# Tuning a minibinder against a HEAT repeat protein

The target is a HEAT repeat domain-containing protein from Methanofollis.

Target sequence: MAKLELVQKRPDLEEMKAMHDVDGLMEVLRTHEEEGNRAALTLARLGTEALDPLIDALKSKNEAVQWKAAMAIGEMGSPAVETLISTIRSSERRVQLPALWALEQIGDELAVDFFIGILDHKSDYCRQLAAASLLKIGNERGEMAARKRLSQESESFRGIVAEMIEGS

Starting binder: LLEVLLRLTKPVIYLLKTLKTKVKGEEKKIVQKYIEELEEDKKIVEDMIKKDVETPEAHVIFGKIYFLLEIIRKMDEKNN

Predicted complex (target, then binder):
């Protein structure tokens, strides 16, 4: 067994998970293309012990690293919601977009008041995402806010929102 | 992995459609071409899910998605 460890060059992600090797999994995420996507999902399964490193990766200037982190955080689910909201509030637009996407993928009702605030965002895409998220979550207050904002937007804008809802 | 790939493909299509409303001429044609390519990639991923078979093409599509996200960001910066 120990004698063969030098032969193996490819990371064993399930072994890293079993050992709680967050740093190792983050290295794979940052440096590998194919295995990086799998490392992102593996990190999500570890839960909140991986959250802080994933938030740091979300701020990367490397788009692939940034969106792998967003994918992992979205898969992690509701435990990430409060940290994602805090990150969006303290970050530039480049970071806000993948973070908002992760928050929408989670779909937690805790984000309703936050998404209501995003209905006034300067970016068309962010407003579209917020409206779609609120309508999919189905909270009465959130739905009302989303429909009110959508009545002020173009038909093109509303069409994209409708596609987002149907495609989920 | 494939289901996450499908979910990631959709926002890129929506970003491109939003970008298309802001660009003109040759850039609009290029954006439309990427939309069409990703719509086809979405069908390919859906087929992989249906057959329960992950092929190396899934990771090629991931790479294309990450590349297009960079392109969208650069085009957005240019228009600001």
């Amino acid at each position: 067994m120990a004698k063969l460890e030098l032969v193996q060059k490819r990371p064993d992600l399930e072994e890293m998970k079993a050992m709680h090797d967050v740093d190792g999994l983050m290295e794979v995420l940052r440096t590998h293309e194919e295995e990086g996507n799998r490392a992102a999902l593996t990190l999500a399964r570890l839960g909140t012990e991986a959250l802080d490193p994933l938030i740091d990766a979300l701020k990367s200037k490397n788009e692939a690293v940034q969106w792998k982190a967003a994918m992992a955080i979205g898969e992690m689910g509701s435990p990430a919601v409060e940290t994602l909201i805090s990150t969006i509030r303290s970050s530039e637009r480049r970071v806000q977009l993948p973070a908002l996407w992760a928050l929408e993928q989670i779909g937690d009702e805790l984000a309703v008041d936050f998404f209501i605030g995003i209905l006034d965002h300067k970016s068309d895409y962010c407003r579209q995402l917020a409206a779609a998220s609120l309508l999919k979550i189905g909270n009465e207050r959130g739905e009302m806010a989303a429909r009110k904002r959508l009545s002020q937007e173009s038909e093109s804008f509303r069409g994209i929102v409708a596609e987002m809802i149907e495609g989920s | 992995l494939l289901e996450v790939l499908l979910r990631l493909t959709k926002p890129v299509i929506y970003l491109l459609k939003t970008l298309k409303t802001k660009v003109k001429g040759e850039e609009k044609k290029i954006v439309q071409k990427y939309i069409e390519e990703l719509e086809e990639d979405k069908k390919i991923v859906e087929d992989m899910i249906k057959k329960d078979v992950e092929t190396p093409e899934a990771h090629v599509i991931f790479g294309k998605i990450y590349f297009l996200l960079e392109i969208i960001r650069k085009m957005d910066e240019k228009n600001n």

All structures here are computed, and every verdict on binding is a prediction from a modelled interface, not a measurement.

## 1. What does Y66H+E70R+R73E do to the starting design?

The modelled interaction gets much weaker, so the starting design remains the parent. In binder helix 3, His66 loses tyrosine's hydrogen bond to target Asn37 and its packing against Trp67 and Lys68. Binder Arg70 removes a like-charge pairing with target Glu63, but Glu73 creates another in place of a salt bridge.

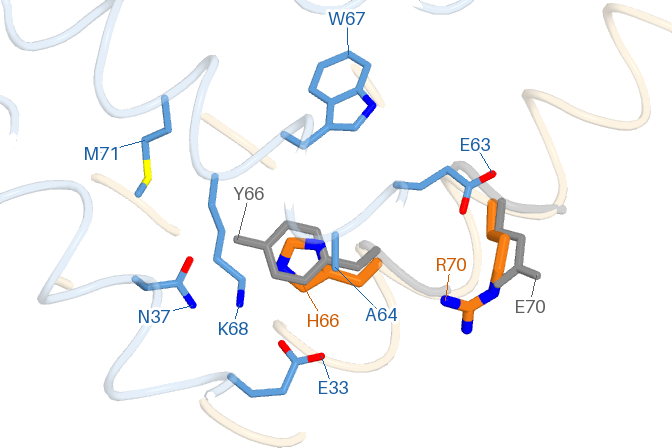
Y66H and E70R near target Asn37, Glu63 and Trp67, with old side chains gray, new ones orange and target residues blue. In every panel, a dashed line is a polar contact in that particular model; the text counts only contacts that most of the models share.

## 2. How does L1M+F62L+Y66F fare?

It comes out ahead in the prediction and becomes the parent. Binder Leu62 and Phe66 both reach target Met71, although Phe66 gives up the hydrogen bond to Asn37. At the binder's tip, Met1 keeps only target Leu41. Nonpolar packing around Met71 may outweigh the lost bond, but no mutation is tested alone.

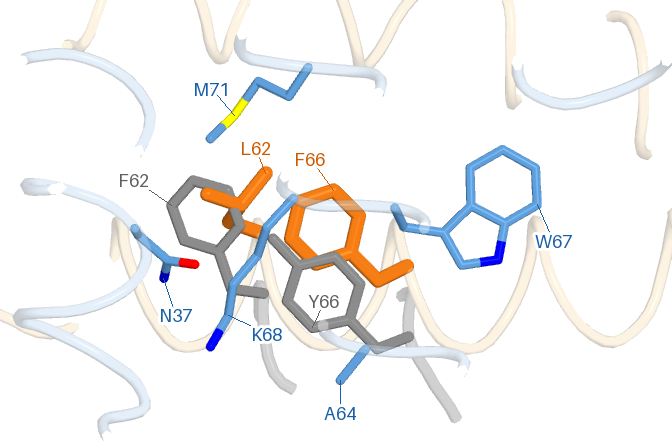
Y66F and F62L beside target Asn37, Trp67, Lys68 and Met71.

## 3. What follows from E54N+L62F+I72V?

The modelled interface deteriorates sharply, and the parent stays. The binder's loop loses its salt bridge from Glu54 to target Arg38. In helix 3, Phe62 misses target Met71 and the smaller Val72 lets go of target Tyr125, while the binder as a whole shifts.

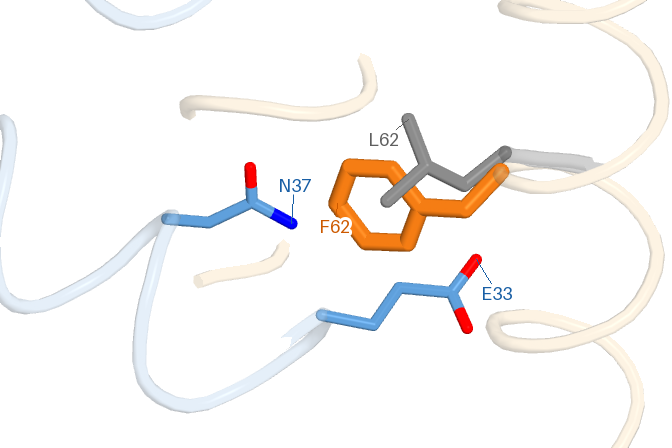
L62F near target Glu33 and Asn37, with the parent laid onto the new pose.

## 4. Does E70V+R73M+N80Q help or hurt?

It is predicted to impair binding greatly and is dropped. The parent's Arg73 lies against target Trp67 and hydrogen-bonds to Gln66 and the Arg94 backbone. Methionine keeps much of the surrounding packing but neither bond. Binder positions 70 and 80 also lose hydrogen bonds, suggesting that packing alone is insufficient here.

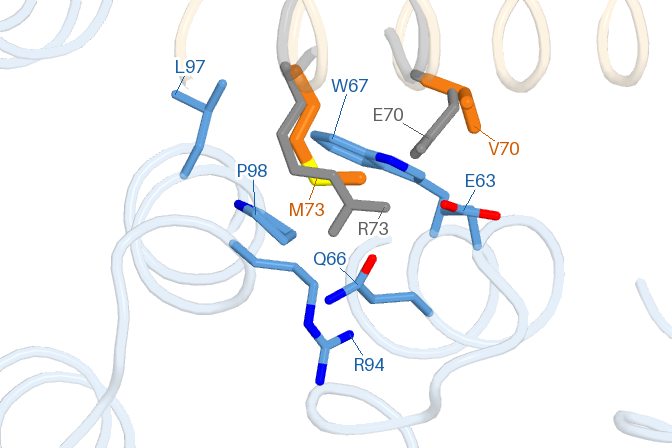
R73M and E70V among target Glu63, Gln66, Trp67 and Arg94.

## 5. Where does F66Q+D76M+N80K land?

It lands far behind the parent in the prediction. Polar Gln66 on the binder touches target Ala64 instead of Trp67, Lys68 and Met71. Near the binder's C-terminus, Met76 and Lys80 give up polar links to target Arg93, whose positive charge neither complements.

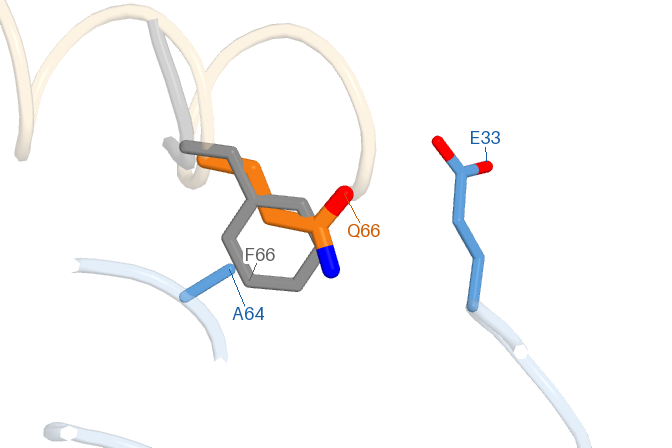
F66Q near target Glu33 and Ala64, with the parent superimposed on the new pose.

## 6. What happens with Y14H+H59F+F66Y?

The variant is far inferior by the score and is set aside. Binder His14 preserves packing on target Glu163 and Met164, but Phe59 cannot make histidine's hydrogen bonds to target Asn37 and Arg38. Binder Tyr66 bonds to Asn37 while leaving target Trp67 and Met71, so its hydroxyl may favor a different seating.

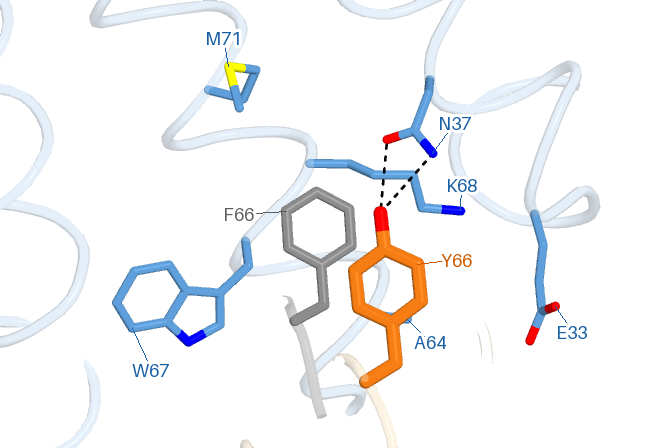
F66Y amid target Asn37, Ala64, Trp67, Lys68 and Met71.

## 7. How does K17V+K22N+D76W compare?

The modelled interaction weakens greatly, leaving the parent in place. Binder Trp76 spreads across target Arg93, Leu97, Ser123, Tyr125 and Cys126. Yet the mutations remove salt bridges to target Glu163, Asp124 and Arg93, respectively, and the added bulk apparently cannot compensate.

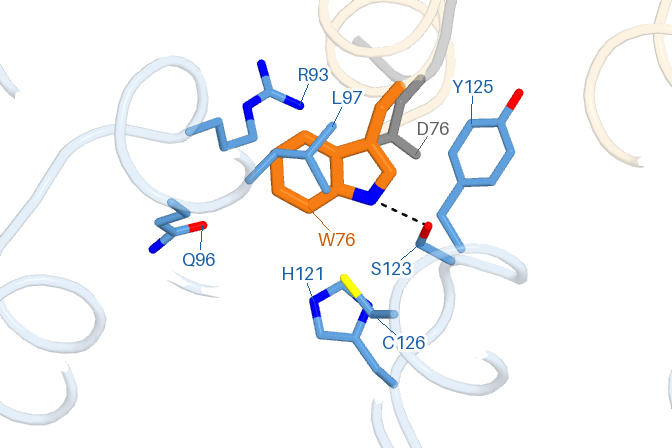
D76W beside target Arg93, Leu97, Ser123 and Tyr125.

## 8. What comes of R7L+T18K+L62W?

It falls far behind in the prediction and is discarded. In the parent, Arg7 pairs with target Glu75, Thr18 hydrogen-bonds to target Gln128, and Leu62 rests on target Asn37 and Met71. The variant cannot be placed reliably, so there are no new contacts to explain the result.

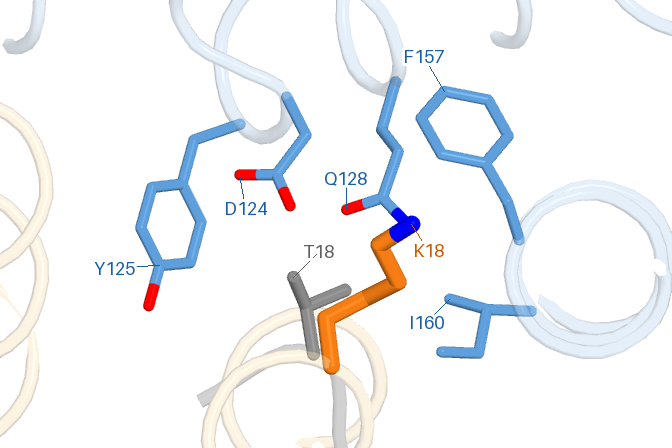
T18K near target Asp124, Tyr125 and Gln128, with the variant laid onto the parent's pose.

## 9. Does F66Y+L69F+R73H change the picture?

The modelled interface deteriorates badly, so the parent holds. Binder Tyr66 again trades target Trp67 and Met71 for a bond to Asn37. The larger Phe69 loses target Trp101, and His73 lacks arginine's hydrogen bonds and its reach to target Leu97 and Pro98. The binder settles differently.

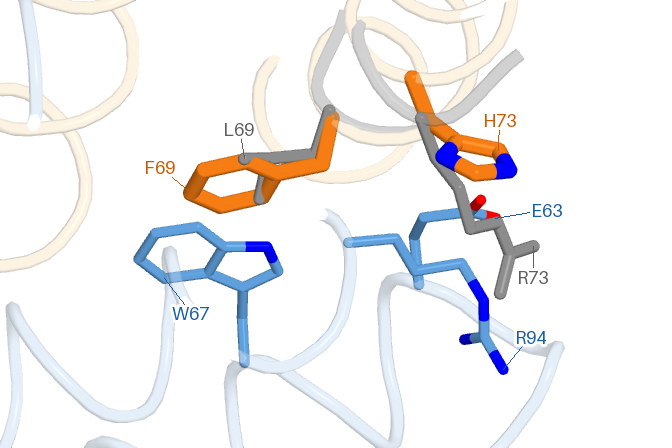
R73H and L69F near target Glu63, Trp67 and Arg94, with the parent overlaid on the new pose.

## 10. What is the effect of V4Q+E54Q+R73N?

Predicted binding suffers heavily, and nothing carries forward. In binder helix 1, Gln4 keeps target Met71 but loses Leu41 and Glu75. Binder Gln54 and Asn73 find hydrogen bonds to target Glu34 and Glu63, probably a poor exchange for the Arg38 salt bridge and the long arginine's packing at position 73.

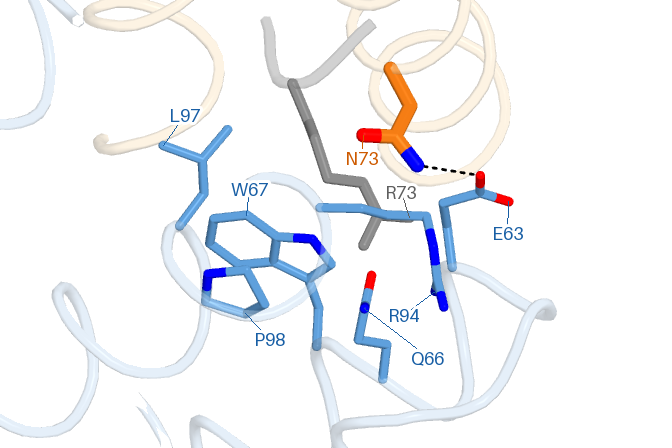
R73N among target Glu63, Gln66, Arg94 and Leu97.

## 11. How does L69M+R73W+N80F turn out?

By the score, it is markedly inferior to the parent. Binder Met69 retains target Trp67 and Trp101, which points suspicion at the other mutations. Binder Trp73 and Phe80 both find surfaces to lean on, but hydrogen bonds to target Gln66, Arg94 and Arg93 disappear.

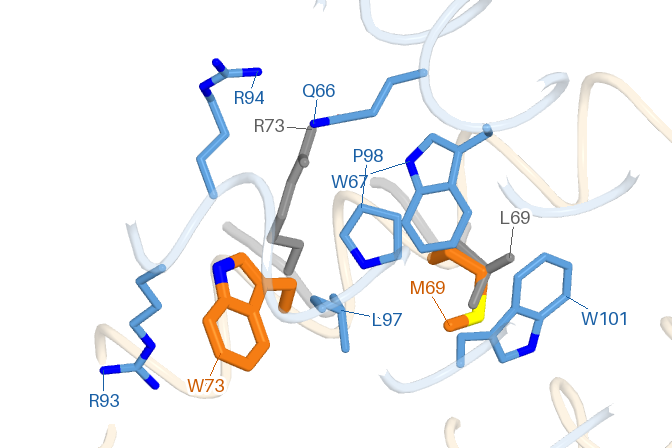
R73W and L69M beside target Trp67, Arg93, Leu97 and Trp101.

## 12. What does L8F+L69Y+E77K bring?

It brings a much weaker modelled interaction and is not kept. Binder Leu8 and Leu69 both touch target Trp101, whereas their aromatic replacements do not, and the binder moves. The rings may be too bulky for the parent's fit. Binder Glu77 only grazes target Arg94, so Lys77 has little contact to lose.

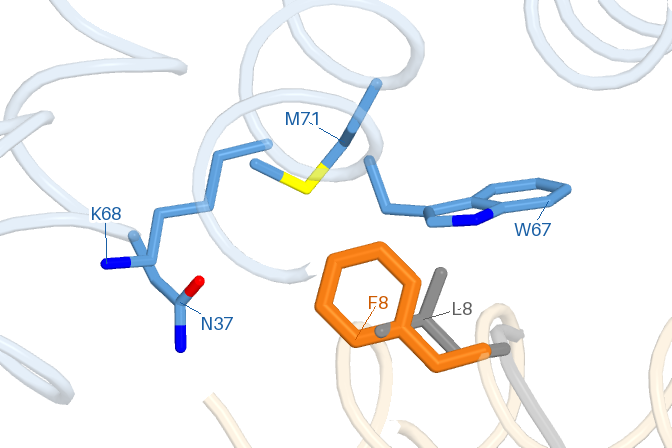
L8F near target Trp67, Lys68 and Met71, with the parent laid onto the new pose.

## 13. Which way does K10S+E70K+R73D go?

It comes out far behind in the prediction, and the parent continues. Binder Ser10 loses lysine's hydrogen bond to the backbone of target Gly167. Binder Lys70 and Asp73 look complementary to target Glu63 and Arg94, but hardly meet them in the shifted complex. Opposite charges still need suitable geometry.

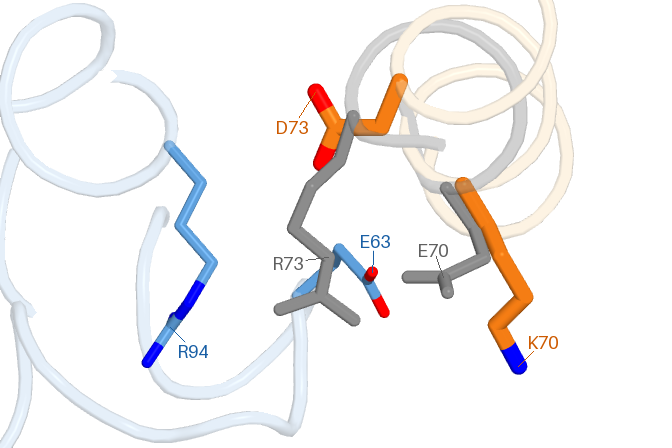
R73D and E70K near target Glu63 and Arg94, with the parent superimposed on the new pose.

## 14. How does M1L+F66Y+R73H perform?

It is predicted to impair binding severely and is rejected. Binder Leu1 touches target Glu34 rather than Leu41, Tyr66 abandons target Trp67, Lys68 and Met71, and His73 loses arginine's hydrogen bonds. The resemblance to round 9 casts doubt on the shared mutations without separating them.

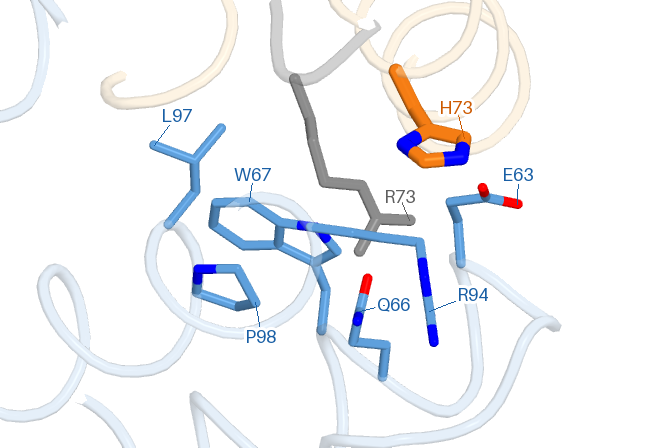
R73H among target Glu63, Gln66, Trp67 and Arg94.

## 15. What about M1W+L62A+R73H?

The modelled interface deteriorates steeply, so the parent is unchanged. Binder His73 now hydrogen-bonds to target Gln66 and Trp67, but still misses Leu97 and Pro98. Small Ala62 loses target Asn37 and Met71, while Trp1 moves from target Leu41 to Glu34, Asn37 and Arg38. The new bonds seem not to repay the lost packing.

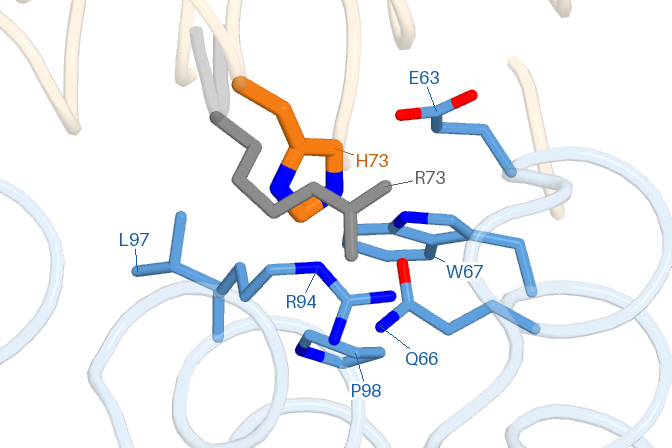
R73H beside target Gln66, Trp67, Leu97 and Pro98.

## 16. What results from P11F+D52N+K74I?

The modelled interaction gets stronger, and the mutations are kept. Binder Pro11 has no lasting target contact in the parent, whereas Phe11 nestles among target Trp67, Leu97, Trp101 and Leu129. Replacing proline may also steady helix 1. Binder Asn52 and Ile74 make no stable contact, so Phe11 is the likeliest contributor, though it is not isolated.

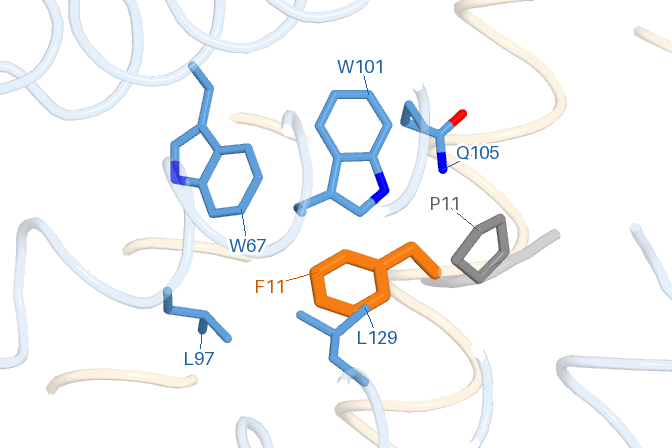
P11F among target Trp67, Leu97, Trp101 and Leu129.

## What does this target want from a binder?

The best design combines L1M+F62L+Y66F with P11F+D52N+K74I and comes out far ahead of the start in the prediction.

Final binder: MLEVLLRLTKFVIYLLKTLKTKVKGEEKKIVQKYIEELEEDKKIVEDMIKKNVETPEAHVILGKIFFLLEIIRIMDEKNN

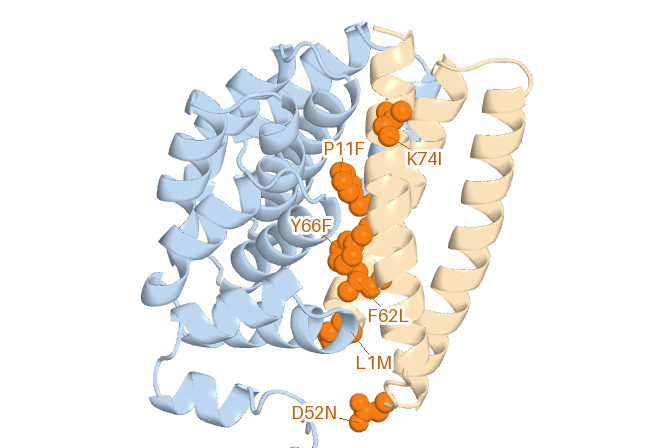
The final complex, with the target pale blue, the binder pale orange and side chains that differ from the start as orange spheres.

The predictions favor a nonpolar center over target Trp67, Met71, Leu97 and Trp101. The binder supplies it with phenylalanines at 11 and 66, leucines at 8, 62 and 69, and valine at 4.

Around that center, they favor matched polar partners. Binder Arg7, Lys17, Lys22 and Glu54 form salt bridges with target Glu75, Glu163, Asp124 and Arg38, respectively, while binder Thr18, His59 and Asp76 add hydrogen bonds. Position 73 appears to suit a long, positive side chain: in the final model, Arg73 pairs with target Glu63 and lies against Arg94.

The predictions disfavor variants that replace binder Arg73, put polar groups at 66, place aromatic rings at 62 or 69, or strip away the outer salt bridges. Because every round combines mutations, each of these preferences is an inference.